The target is an acetyltransferase from Pectobacterium, or possibly one domain of it. The binding site spans helices, strands and nearby loops, mixing hydrophobic patches with charged and polar side chains.

Target sequence: MIRQNSATAEDIACHLRACDDAFVRALEQRVEIAAYADKIARLAHCIEGWKNERLVGLVASYFNAQTKIAFITNVSVLTEAQGVGSGGILLEQCITKMQTLGAIEIRLEVEESNQVARGFYLKHAFIQSEISGNILQMTRHCETRT

The starting design is a 66-residue minibinder: MKLLRIVRVKGTYKGKPVNVEVFYFPGNYVRVEVDGEEVLPPVPVVSKRELLGIVNALDLELDELQ

In silico complex, binder last:
């Protein structure tokens, strides 16, 4: 089941701690998960995959109405998230939401060494745009809106 | 929280030129003021691009951030 901005900070924190992947481990080295989850719950557009009352997938983004640029800050999915909770489904719904808001570009960051994530985003029409240190920015260009 | 540094940059807030102060704290917490008024209370950020995404969603565009 897919919902928008219905997860609490606690739901997001539990979800992130359960992900147990390289992204979450790198995240924990930089920020406190509880505070990061609270920031997302309060400030971001969230596309949420739910299964058995558990948050199993999360795509969180920010949208700039002036520049029409969206930034995806978090893409995370638990291994048991099959079907509606899958990263691809949630990512495409996030992209559709941002396009509905008027986005002309959608951007995200991924570690350059993370070939799996890079391949995933390439399948979803993100292309490499900039590199700074070990972080690669990827961009999806949206059609011009009428 | 102990302030680590302040970065002062020019920007555009809701279509008008402004002075912006970005305050950095331990744990990668960032606070942002526009012309002396807080627009982002301290929150953890994972990168410069995420910070820009957050403030841009608040209708704040920074000219350049180091």
């Amino acid at each position: 089941m897919i919902r928008q901005n219905s997860a609490t900070a606690e739901d997001i924190a539990c979800h992130l701690r359960a992900c147990d992947d390289a992204f979450v481990r790198a995240l924990e080295q930089r920020v406190e998960i509880a505070a990061y989850a609270d920031k997302i719950a309060r400030l971001a557009h969230c596309i949420e995959g739910w299964k058995n009352e558990r948050l199993v997938g999360l795509v969180a983004s920010y949208f700039n109405a002036q520049t029409k640029i969206a930034f995806i800050t978090n893409v995370s999915v638990l291994t048991e998230a099959q079907g509606v909770g899958s990263g691809g489904i949630l990512l495409e719904q996030c992209i559709t939401k941002m396009q509905t808001l008027g986005a002309i570009e959608i951007r995200l960051e991924v570690e350059e060494s993370n070939q799996v994530a890079r391949g995933f985003y390439l399948k979803h029409a993100f292309i490499q745009s900039e590199i700074s240190g070990n972080i690669l920015q990827m961009t999806r260009h949206c059609e011009t809106r009428t | 929280m102990k302030l680590l540094r302040i970065v002062r940059v020019k920007g555009t807030y809701k279509g008008k030129p402004v002075n912006v102060e970005v305050f950095y704290f331990p744990g990668n917490y960032v606070r942002v003021e526009v012309d002396g008024e807080e627009v982002l209370p301290p929150v953890p950020v994972v990168s410069k691009r995420e910070l820009l995404g957050i403030v841009n969603a608040l209708d704040l565009e920074l000219d350049e951030l180091q």

Every structure and binding outcome here is computed rather than measured. Each candidate adds one or two swaps to the best design so far, called the template.

## Candidate 1: E50Y and E61S

When introduced into this binder, E50Y and E61S are predicted to impair binding severely. In the template's helix, E50 forms a salt bridge with target K39 and a hydrogen bond with target T73, while the strand residue E61 hydrogen-bonds to target N64. The candidate cannot be placed reliably. Losing the charge opposite K39 is a plausible cause, though neither swap is tested alone.

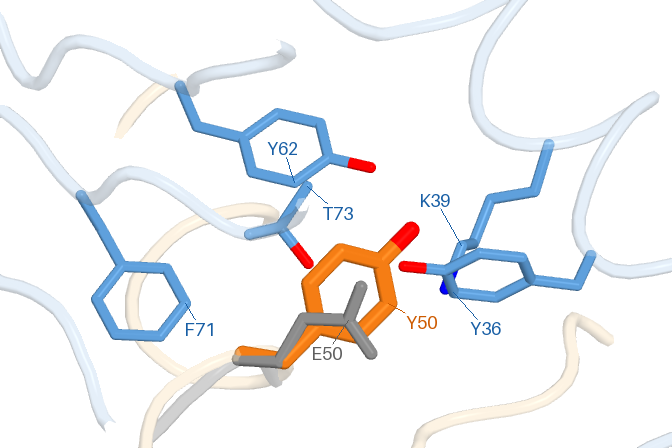
E50Y overlaid on the template's pose, with the old side chain gray, the new one orange, and target Y36, K39, Y62, F71 and T73 blue. Here and below, any dashes link polar atoms that lie close in one sampled model; only those that persist from model to model count as bonds in the text.

## Candidate 2: G15H and L40S

G15H and L40S send predicted binding far below the template's. The binder's loop residue G15 only grazes target Q66, and its strand residue L40 only grazes target L43. Such light contacts do not explain the drop, and the new binding geometry is uncertain.

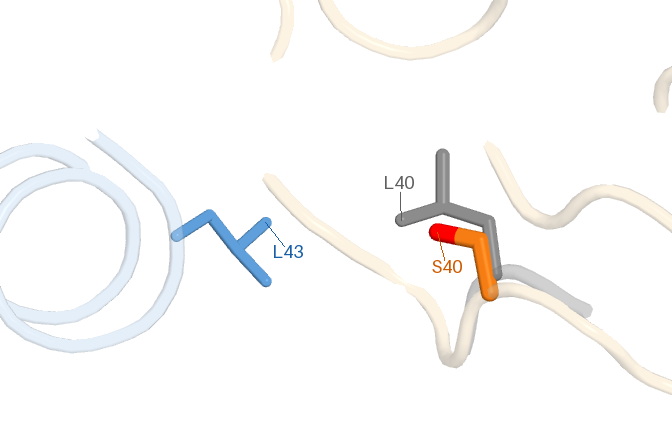
L40S overlaid on the template's pose, beside target L43.

## Candidate 3: I54L and A57S

Relative to the template, I54L and A57S greatly weaken the modelled association. Both sit in the binder's helix, where I54 rests against target Y62 and A57 brushes target Y62, F63 and N64. No dependable pose emerges. Serine's hydroxyl may suit this aromatic neighborhood poorly.

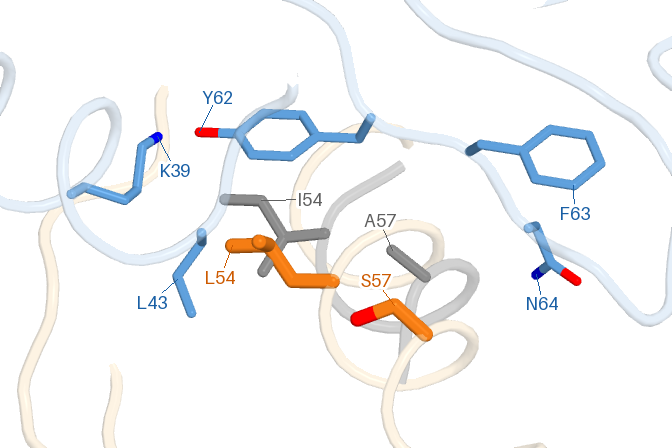
I54L and A57S with target K39, L43, Y62, F63 and N64.

## Candidate 4: N56Q and E61P

Introducing N56Q and E61P is expected to impair binding. Binder N56, in the helix, and E61 both hydrogen-bond to target N64, but their replacements cannot be located with confidence. Glutamine lengthens the side chain and proline often disrupts strands, so either could contribute.

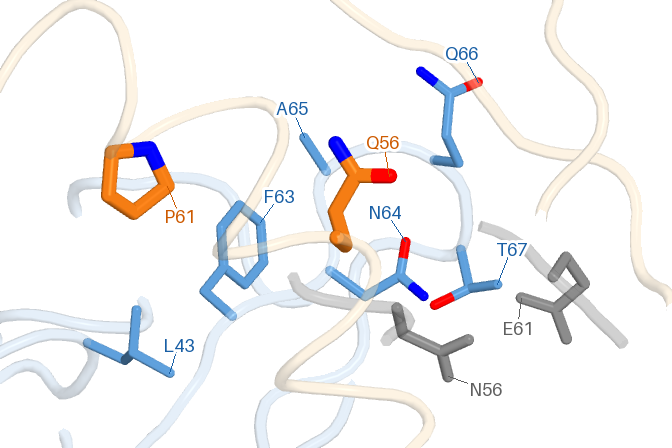
N56Q and E61P near target F63, N64, Q66 and T67.

## Candidate 5: R49A and E61R

R49A and E61R leave predicted binding about level, and the template stays. In the binder's helix, R49 makes salt bridges with target E109 and E130, hydrogen-bonds to Q137 and leans on F71. Alanine keeps only the F71 contact. Binder R61 trades the bond to target N64 for a glancing touch on T67, and binder D59 stops packing against target Q66. The contacts do not explain why these losses cost so little.

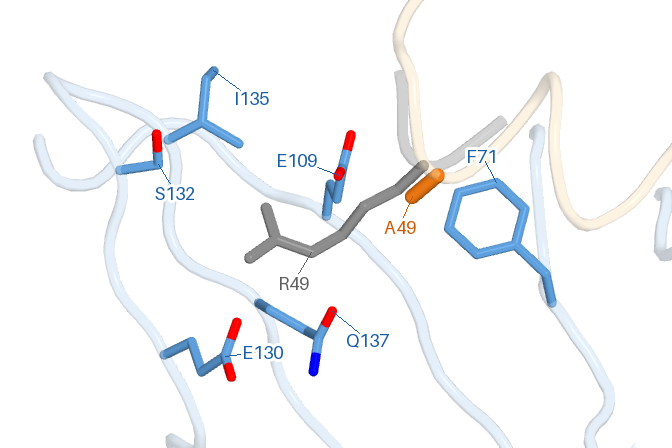
R49A with target F71, E109, E130 and Q137.

## Candidate 6: I54L and A57Y

Compared with the template, I54L and A57Y sharply weaken the predicted association. Both original helix residues face target Y62, and the candidate has no trustworthy placement. Tyrosine may be too bulky for the space alanine occupies.

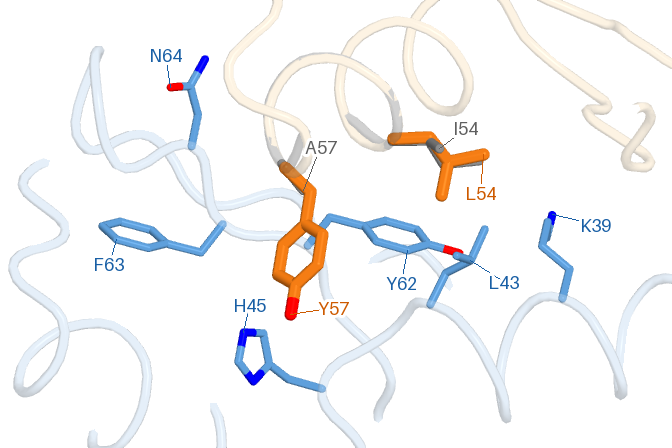
I54L and A57Y overlaid on the template's pose, near target L43, Y62, F63 and N64.

## Candidate 7: E50L and D59S

In this binder, E50L and D59S badly impair computed binding. Leucine cannot reproduce E50's polar links to target K39 and T73, and serine shortens a loop side chain that hydrogen-bonds to target Q66. The new contacts are unresolved, but a second large drop involving E50 suggests its carboxylate matters.

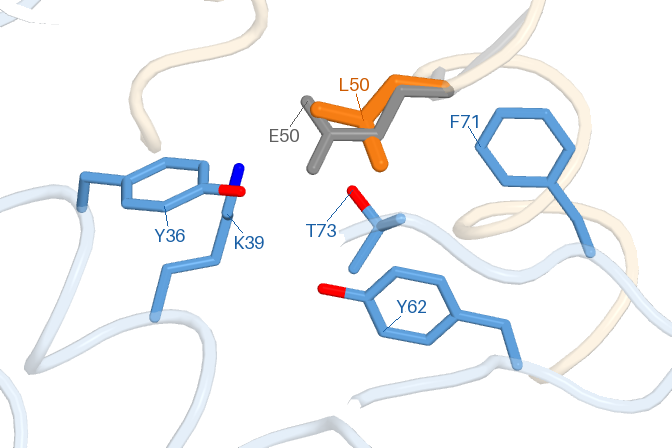
E50L overlaid on the template's pose, among target Y36, K39, Y62, F71 and T73.

## Candidate 8: P44Y

P44Y takes predicted binding steeply down from the template. This binder loop proline nestles against target V31, A35 and Y36, while its backbone hydrogen-bonds to target K39. Tyrosine yields no convincing pose. Proline's compact ring probably both fits the patch and holds the loop in shape.

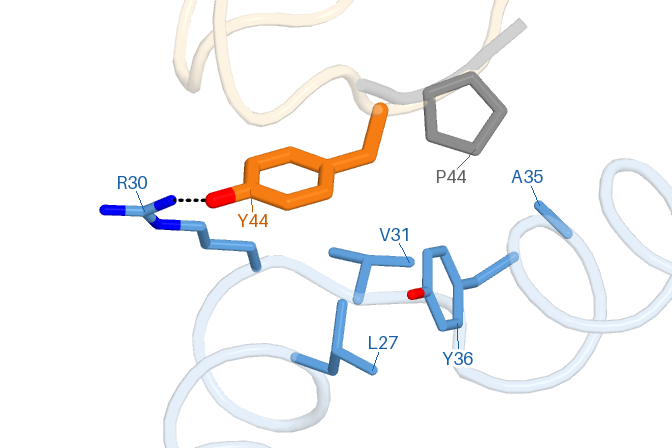
P44Y with target L27, R30, V31, A35 and Y36.

## Candidate 9: S47R and I54L

Against the template, S47R and I54L greatly weaken the computed association. The binder's loop residue S47 hydrogen-bonds to target E109, and I54 meets target Y62. Arginine could pair with a glutamate in principle, but may be too long here. With the candidate's placement uncertain, that remains a guess.

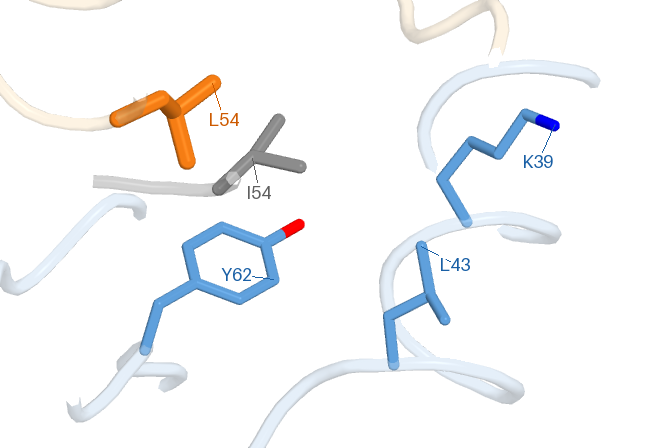
I54L beside target K39, L43 and Y62.

## Candidate 10: V45L and I54P

Once introduced, V45L and I54P are predicted to damage binding heavily. Binder V45, in a loop, only skims target V31 and K39, whereas I54 presses on target Y62. No reliable complex emerges. Proline is a natural suspect because it interrupts a helix's backbone hydrogen bonds.

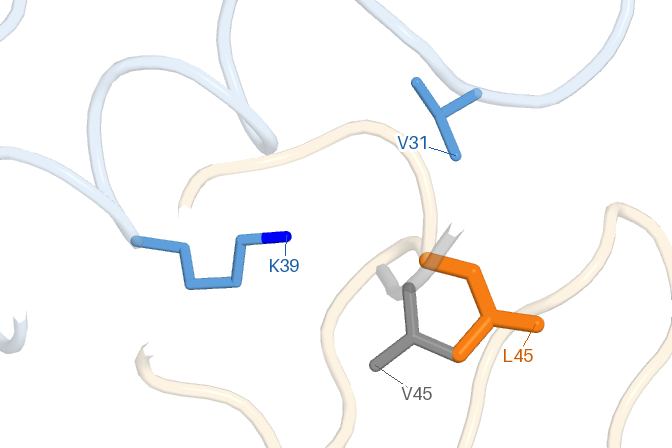
V45L overlaid on the template's pose, near target V31 and K39.

## Candidate 11: N56G

N56G lifts predicted binding far above the template's. The helix asparagine packs against and hydrogen-bonds to target N64, while glycine merely brushes target F63, N64 and A65. Binder D59 also loses its hold on target Q66. Lost contacts do not explain a gain, but removing the side chain may let the helix seat more comfortably. This candidate becomes the template.

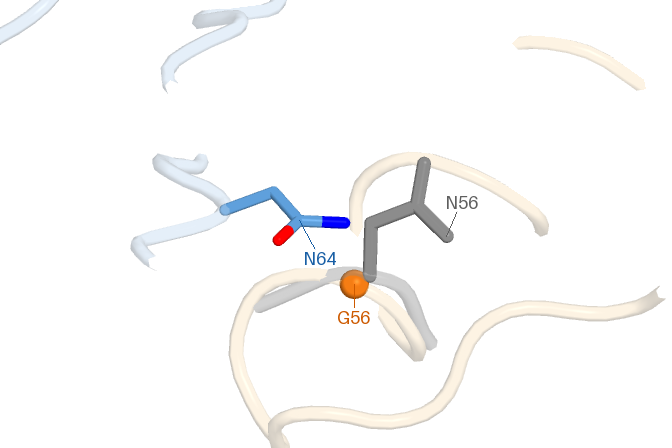
N56G beside target N64.

## Candidate 12: V46I and I54L

Relative to the new template, V46I and I54L strengthen the modelled association. In the binder's loop, I46 retains valine's packing against target V31 and Y36 and regains a backbone hydrogen bond to target R30 seen in the starting design. Binder L54 keeps target Y62 and exchanges K39 for L43, plausibly a better hydrophobic match.

Both swaps carry forward. The earlier drops involving I54L may therefore reflect its partner swaps, or the presence of N56.

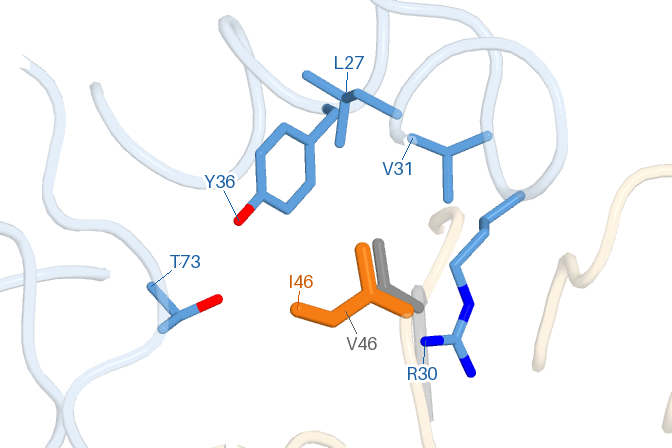
V46I with target L27, R30, V31, Y36 and T73.

## Candidate 13: P44E and E61N

Adding P44E and E61N is expected to impair binding severely. Glutamate brings a charge to where proline meets target V31, A35 and Y36, and asparagine replaces a hydrogen-bond partner of target N64. The resulting pose is unclear, but the drop again fits a need for proline in this binder loop.

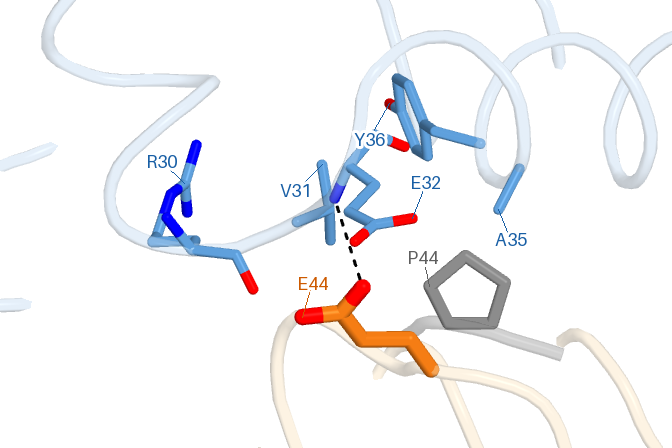
P44E with target R30, V31, E32, A35 and Y36.

## Candidate 14: R49L and G56N

With R49L and G56N, predicted binding falls far below the template's. Binder L49 still lies against target F71, E109 and Q137, but loses arginine's salt bridges and hydrogen bond. Binder N56 packs against target N64 again and makes a backbone hydrogen bond with it. Since N56G alone gives a large gain and candidate 5 tolerates losing R49, the reversal is the likelier cause.

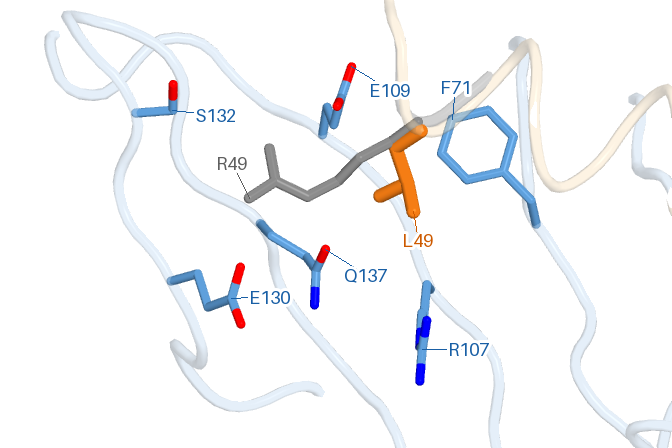
R49L with target F71, E109, E130 and Q137.

## Candidate 15: A57S

Compared with the template, A57S greatly weakens the predicted association. Alanine's packing against target Y62 gives way to a hydrogen bond between the backbones of binder S57 and target F63. Binder D59 and E61 gain contacts with target Q66, but binder I46 and E50 lose packing against target V31 and T73, respectively. One hydroxyl seems to shift the fit across the interface.

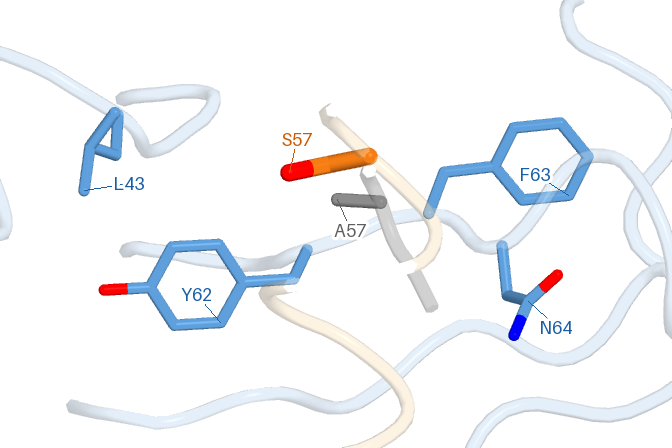
A57S near target L43, Y62, F63 and N64.

## Candidate 16: G53A and E61D

When introduced together, G53A and E61D improve predicted binding. In the binder's helix, G53 hardly reaches target F71, whereas alanine packs against it. Binder D61 preserves the hydrogen bond to target N64 with a shorter side chain. The added methyl may fill a gap and steady the helix, though the two effects cannot be separated. Both swaps are kept.

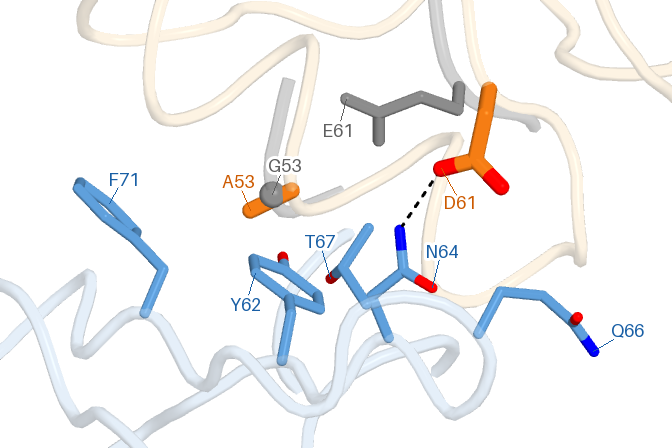
G53A and E61D with target Y62, N64, Q66, T67 and F71.

## What this target wants

The best design is candidate 16, carrying V46I, G53A, I54L, N56G and E61D. It is predicted to bind far better than the start, with a confidently modelled interface.

Final sequence: MKLLRIVRVKGTYKGKPVNVEVFYFPGNYVRVEVDGEEVLPPVPVISKRELLALVGALDLDLDELQ

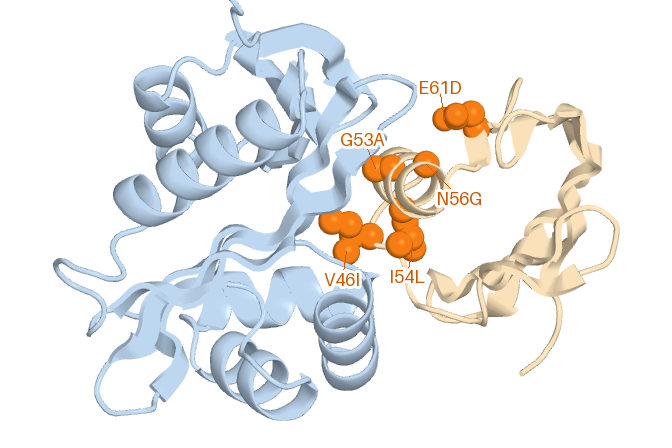
The final complex, with the target pale blue, the binder pale orange and side chains that differ from the start as orange spheres.

The predictions favor a binder that covers two hydrophobic patches. Its loop sets P44 and I46 against target V31 and Y36. Its helix puts A53 against target F71, L54 against target L43 and Y62, and A57 against target Y62. Small residues suit this stretch of helix, and glycine at binder position 56 gives the clearest single gain.

Among polar contacts, the models favor keeping binder E50 opposite target K39 and T73, and probably S47 opposite target E109, though both are tested only in paired swaps. An acidic residue at binder position 61 reaches target N64, and binder R49 pairs with target E109 and E130, but these appear more dispensable.

The predictions argue against replacing binder P44, restoring asparagine at 56 or putting serine at 57. With less certainty, they also disfavor an uncharged residue at 50, a bulky one at 47 or 57, and proline in the helix.